Q: Which surface of the target, a CRM domain-containing protein from Gammaproteobacteria, does this 94-residue minibinder cover?

Target: MTLTVVQKKALRQKAHTLKPVILLGQHGLTPAVQLEIERALLTHELVKIKIPGEDREERQAIVEAICQEREAELVQLIGKTLTIYRKKEEKEKPRAKIKRAVKPVSRSFKKPTIRKKPMRRGAPRRR

Starting binder: PSYREILEEAAEVFRRAGFSSRREQLLAMLRVLEAYRRASSDEERYRRLDEAARGLARRRGGFSSSSKRAFFLFVYSFPGERGYRELLEELRRQ

Backbone model:
């Protein structure tokens, strides 16, 4: 759920090379901007957003609203530039087509239960 | 933070502004949110937000930095369908 200190530090370092920048306009955090941020998070796990404007309290609220609505973690806010992170966990969209538990590896499909010797592969003659 | 936490903080802003019961606070909040949602352009939407903020700033209790933050957090978090429904549901419980 929450990023560790080490994870955040790594994300901040990675943020230096971020290219996508979303710029909020003069009208604050509009519904259209929220959709733009969501699309960016679906494409990239780490997104950099510029939040211009002179009102610090409104800017803070915008940062909090973005993190709340997008369920994203705050990585850093430096000046008027916000960096947020949201893991694209299992977003293989079609969960169905991917594999049941699988993911593990290439050949592993399966449940080790069976062939592993488990312990005793041949436990009772099962062979 | 949760929608309920955001609601509570915003309701406190309205309580300090003179809305004495939780129901009155939530109704005032709903009016602001509806005005914001019904605006026909982003410019008008922001203008209505600014009007609501100025109205709170003129009321008793003033508009401290923490109250301003709570108010904007509410307005920016609740225009979506989920937030709007959370507010209506909380109002129904009053």
């Amino acid at each position: 759920m929450t990023l560790t200190v080490v994870q955040k530090k790594a994300l901040r370092q990675k943020a230096h090379t971020l290219k996508p920048v979303i710029l909020l306009g003069q009208h604050g955090l509009t519904p259209a901007v929220q959709l733009e941020i969501e699309r960016a998070l679906l494409t990239h796990e780490l997104v950099k957003i510029k939040i211009p404007g002179e009102d610090r309290e409104e800017r803070q609220a915008i940062v909090e609203a973005i993190c709340q609505e997008r369920e994203a973690e705050l990585v850093q806010l430096i000046g008027k530039t916000l960096t947020i992170y949201r893991k694209k966990e299992e977003k293989e969209k079609p969960r169905a087509k991917i594999k049941r538990a699988v993911k593990p590896v290439s050949r592993s499909f399966k449940k080790p239960t069976i062939r592993k010797k488990p312990m005793r592969r041949g436990a009772p003659r099962r062979r | 933070p949760s929608y309920r936490e955001i609601l509570e903080e915003a309701a406190e802003v309205f309580r300090r502004a003179g809305f004495s019961s939780r129901r009155e606070q939530l109704l005032a909040m709903l009016r602001v949110l509806e005005a914001y949602r019904r605006a026909s352009s982003d410019e008008e939407r922001y203008r209505r937000l600014d009007e609501a903020a100025r109205g709170l700033a003129r009321r008793r209790g003033g508009f401290s930095s923490s109250s301003k933050r709570a108010f904007f957090l509410f307005v920016y978090s609740f225009p979506g369908e989920r937030g709007y429904r959370e507010l209506l549901e909380e109002l129904r419980r009053q």

A: It covers the target's loop around His27 and a glutamate-rich helix running from Glu57 to Glu69. All structures and binding effects here are computed estimates, with no experiment behind them. Each binder mutant is built from, and compared with, the best design so far, the incumbent.

Q: What happens with Lys68 to Arg and Tyr76 to Trp?

A: Predicted binding is much weaker, with no reliable bound arrangement. In the incumbent, Lys68 forms a salt bridge with target Asp55, while Tyr76 rests against target Leu29 and Ile62 and hydrogen-bonds to Glu58. Tryptophan is bulkier and lacks the hydroxyl, but either substitution could be responsible.

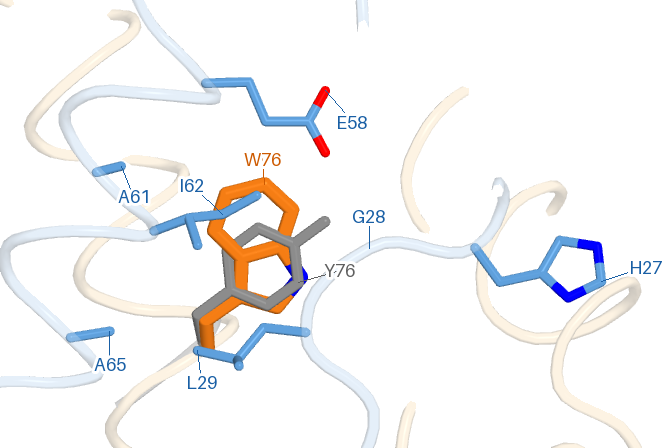
Tyr76 to Trp near target Leu29, Glu58 and Ile62, with the old side chain gray, the new one orange and target residues blue. Here and below, any dashes link polar atoms that lie close in one sampled model; only those that persist from model to model count as bonds in the text.

Q: And Tyr46 to Ile, in the binder's third helix?

A: The predicted effect is negative. Tyrosine lies against target His27 and Glu58 and hydrogen-bonds to the latter. Isoleucine keeps only the His27 contact, probably because it is shorter and has no donor for the carboxylate.

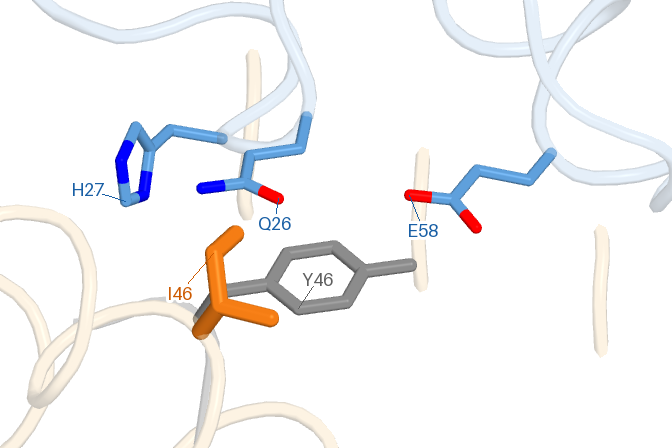
Tyr46 to Ile beside target Gln26, His27 and Glu58.

Q: How about Tyr46 to Phe with Phe72 to Tyr?

A: This brings a large predicted loss, and the binder's placement becomes uncertain. Both original rings touch target Glu58. The pair removes the hydroxyl that bonds to it and adds one elsewhere, though their effects cannot be separated.

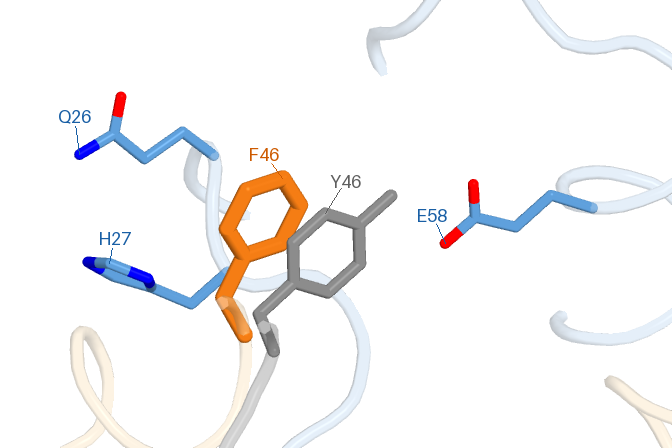
Tyr46 to Phe beside target Gln26, His27 and Glu58.

Q: What does Gly80 to Ser do in the loop after the fourth helix?

A: Predicted binding is improved, and this mutant becomes the incumbent. Neither residue touches the target consistently, so contacts do not explain the result. Serine may make the loop less flexible.

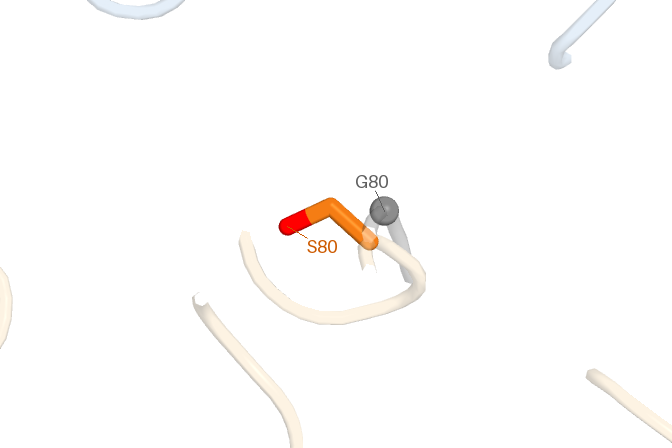
Gly80 to Ser, with no target residue close enough to be drawn.

Q: What about Asp42 to Pro with Phe78 to Ser?

A: Predicted binding is greatly reduced, and no dependable complex emerges. Asp42 normally sits against target His27 and Thr30, while Phe78 has no stable target contact. Proline might disturb the third helix, or losing the ring might loosen the binder's own packing.

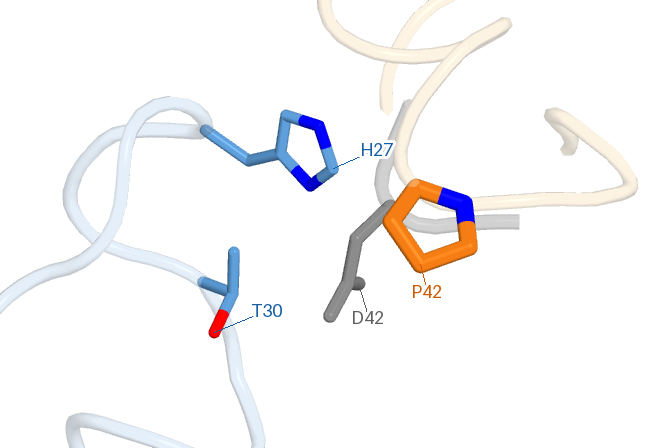
Asp42 to Pro near target His27 and Thr30.

Q: And Glu5 to Arg together with Ser77 to Val?

A: The result is a predicted gain, and both are carried forward. Arg5 forms a salt bridge with target Glu64, where Glu5 had no lasting contact. Val77 settles against target Ala65 and Glu69, which serine only grazed. Opposite charges and fuller nonpolar packing may both help, although binder Ser65 loses a hydrogen bond to target Glu57.

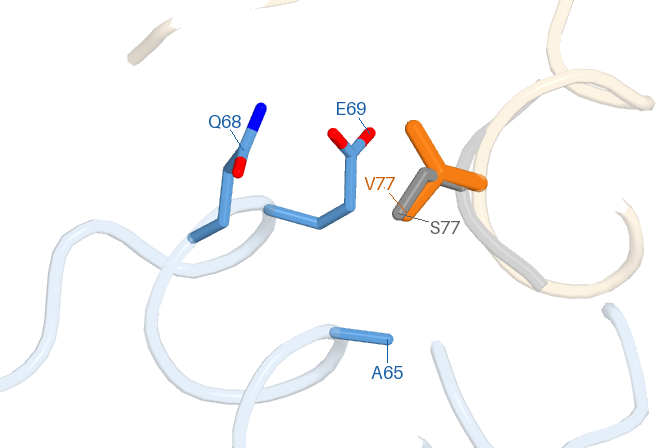
Ser77 to Val beside target Ala65, Gln68 and Glu69.

Q: How does Arg69 to Ser fare?

A: Predicted binding is essentially unchanged, so the incumbent stays. Arginine lies along target Gln60 and Ala61, whereas serine only brushes them and Glu57. That packing apparently contributes little.

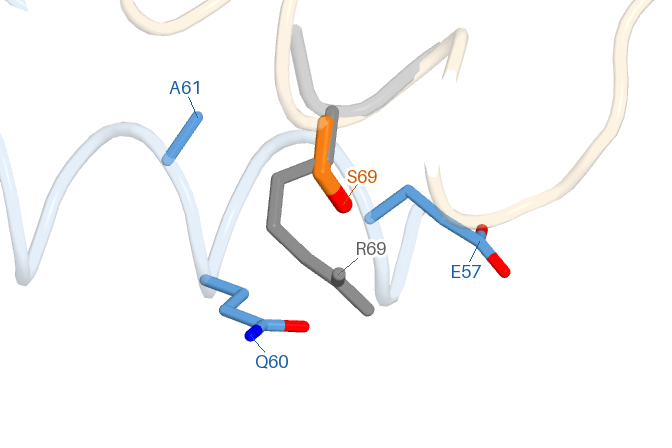
Arg69 to Ser near target Glu57, Gln60 and Ala61.

Q: What follows from Val77 to Asn and Glu86 to Ala?

A: The predicted effect is strongly negative. Asn77 keeps the contact with target Ala65 but loses Glu69. The binder shifts, parting its Tyr46 from target Glu58 and its Leu73 from target Ala65. Position 86 makes no regular contact either way, so a polar amide in valine's place is the likelier cause, though it is not isolated.

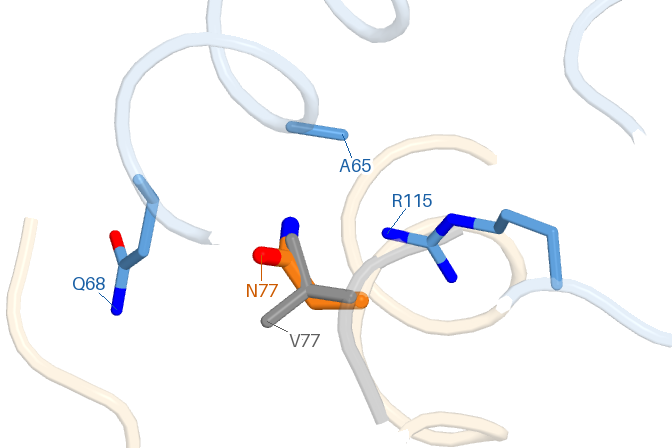
Val77 to Asn with target Ala65, Gln68 and Arg115.

Q: What of Arg4 to Glu, Leu49 to Met and Phe72 to Met together?

A: Predicted binding is stronger, and all three enter the incumbent. Met72 lies against target Glu58 as phenylalanine did, so a ring seems unnecessary there. Positions 4 and 49 stay without steady target contacts, and binder Tyr76 stops packing against target Glu58 but keeps its hydrogen bond. These contacts do not account for the gain.

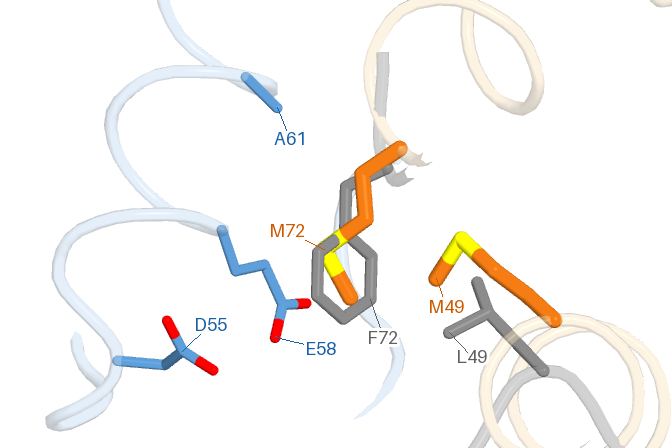
Phe72 to Met and Leu49 to Met, with target Asp55, Glu58 and Ala61.

Q: What does Asp42 to Pro do on its own?

A: Predicted binding is reduced. Proline still touches target His27 but loses Thr30, and binder Arg45 leaves target Pro31. Binder Ser65 gains a hydrogen bond to target Glu57, and binder Arg69 a salt bridge to target Glu64, but these apparently cannot offset the looser hold on the loop.

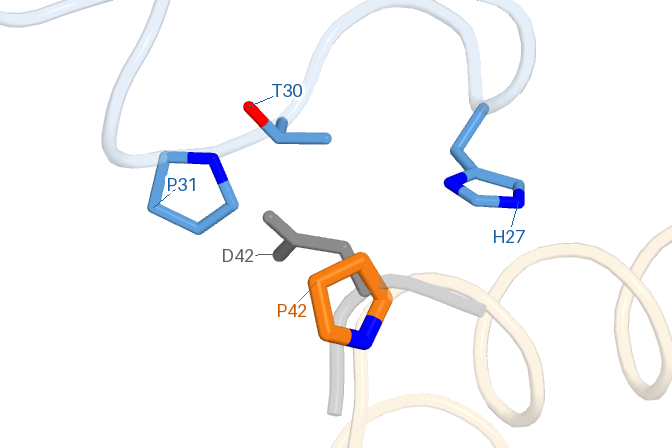
Asp42 to Pro beside target His27, Thr30 and Pro31.

Q: And Asp42 to Tyr?

A: The predicted loss is large. Tyrosine loses target Thr30 and hardly reaches His27. Binder Arg45 again leaves target Pro31, and binder Tyr46 loses its packing and hydrogen bond with target Glu58, though binder Arg69 pairs with target Glu64. Together with proline, this suggests that the loop suits a small polar side chain here.

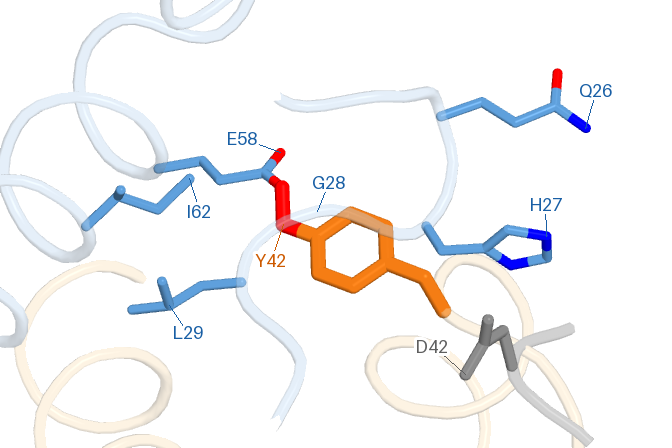
Asp42 to Tyr with target Gln26, His27, Leu29 and Glu58.

Q: How do Glu43 to Ser and Ser65 to Lys compare with the incumbent?

A: Predicted binding is weaker. Position 43 still touches target His27, and position 65 still touches target Glu57, but lysine forms no salt bridge with it. The contacts leave this loss unexplained.

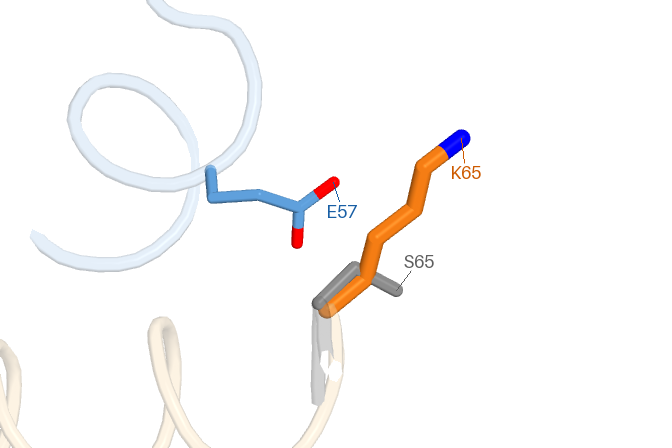
Ser65 to Lys beside target Glu57.

Q: What if Glu43 to Ser comes with Tyr76 to Glu?

A: Predicted binding is far weaker, with no trustworthy docking geometry. Glutamate would put a negative charge beside target Glu58 and the nonpolar Leu29 and Ile62. That is a plausible cause, although Ser43 may contribute.

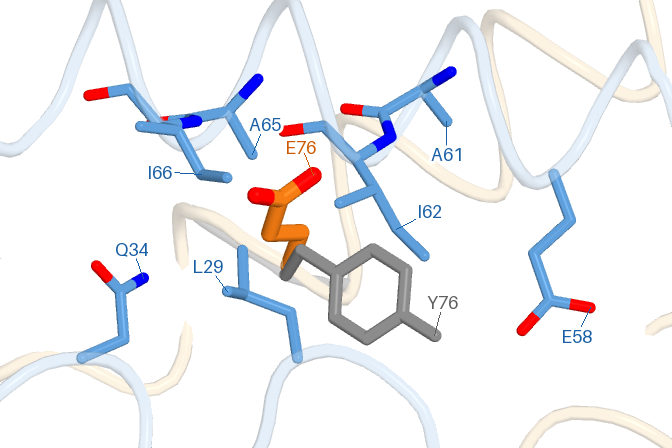
Tyr76 to Glu near target Leu29, Glu58 and Ile62.

Q: What about Glu43 to Asn, Tyr76 to Phe and Ser80 to His?

A: The predicted effect is sharply negative. Phe76 touches target Leu29, Ala61, Ile62 and Ala65 but cannot hydrogen-bond to Glu58. Asn43 adds a hydrogen bond to target His27, and His80, like serine, just skims target Glu69. Binder Arg69 gains the bridge to target Glu64, while binder Asp42, Arg45 and Val77 lose target His27, Pro31 and Gln68, respectively. The missing hydroxyl may matter, but no substitution can be singled out.

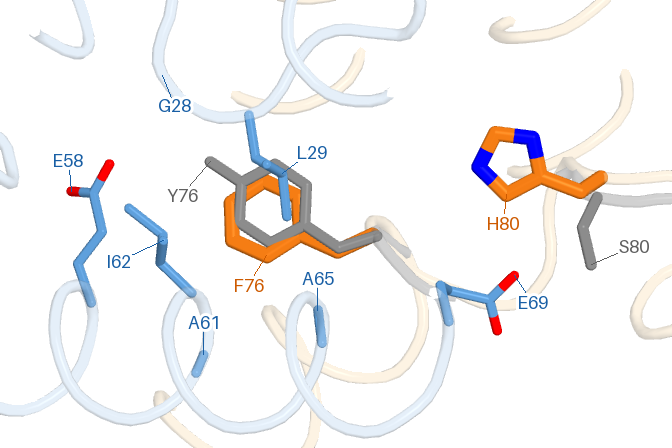
Tyr76 to Phe and Ser80 to His, with target Leu29, Glu58, Ile62 and Glu69.

Q: And Glu43 to Asp with Tyr76 to Lys?

A: Predicted binding is heavily reduced, and the model finds no convincing placement. Lysine could in principle pair with target Glu58, but would probably cover Leu29 and Ile62 less well than a ring. Shortening the side chain next to target His27 may also play a part.

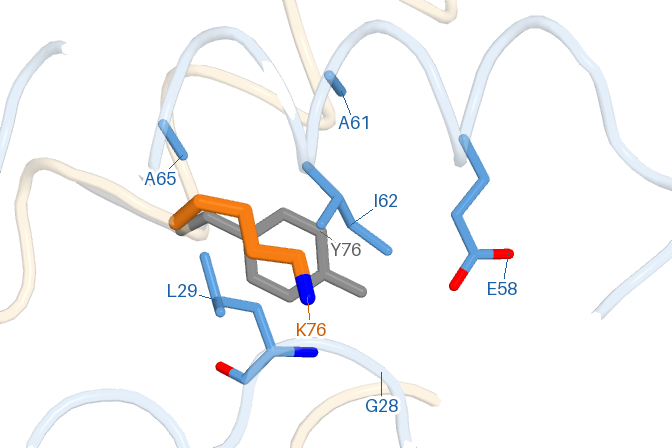
Tyr76 to Lys near target Leu29, Glu58 and Ile62.

Q: What does Leu73 to Ala do?

A: The predicted effect is about neutral, and the incumbent is kept. Leucine touches target Glu64 and Ala65, while alanine touches Ala61 and Glu64. The backbone of binder Ser2 gains a hydrogen bond to target Gln68, and binder Arg69 bridges to target Glu64, but binder Glu9 also approaches that like charge. These changes may roughly cancel.

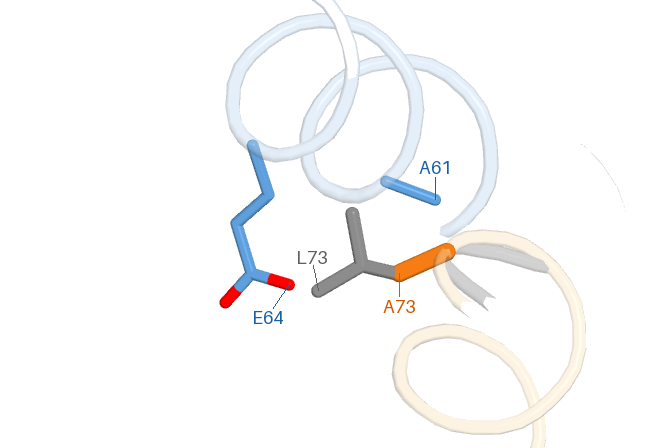
Leu73 to Ala beside target Ala61 and Glu64.

Q: Which design is best overall?

A: It carries Arg4 to Glu, Glu5 to Arg, Leu49 to Met, Phe72 to Met, Ser77 to Val and Gly80 to Ser. Its predicted binding is much stronger than the starting binder's, and its interface is modeled with confidence.

Final binder: PSYERILEEAAEVFRRAGFSSRREQLLAMLRVLEAYRRASSDEERYRRMDEAARGLARRRGGFSSSSKRAFMLFVYVFPSERGYRELLEELRRQ

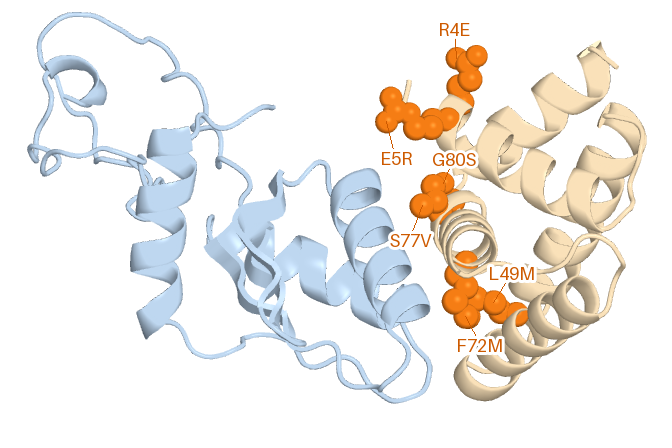
The whole final complex, with the target pale blue, the binder pale orange and side chains that differ from the start as orange spheres.

Q: What does this target want from a binder?

A: The predictions favor binder tyrosines at 46 and 76, whose hydroxyls bond to target Glu58 while the first ring meets target His27 and the second Leu29 and Ile62. Every replacement gives a predicted loss, although Tyr76 is only ever changed alongside other residues. They also favor the small, polar Asp42 against the target's loop, with binder Glu43 and Arg45 beside it, and binder Lys68 opposite target Asp55.

Along the target's helix, nonpolar Met72 and Val77 suit the binder, as does Ser80 in the following loop. Binder Arg5 arrives with a predicted gain, but its salt bridge is not a steady feature of the final complex. Binder positions 69 and 73 each tolerate a small side chain.

The predictions argue against proline or a bulky ring at 42, probably against charge at 76 or a polar amide at 77, and against giving up the hydrogen bonds to target Glu58 or the hold on its His27 loop for contacts elsewhere.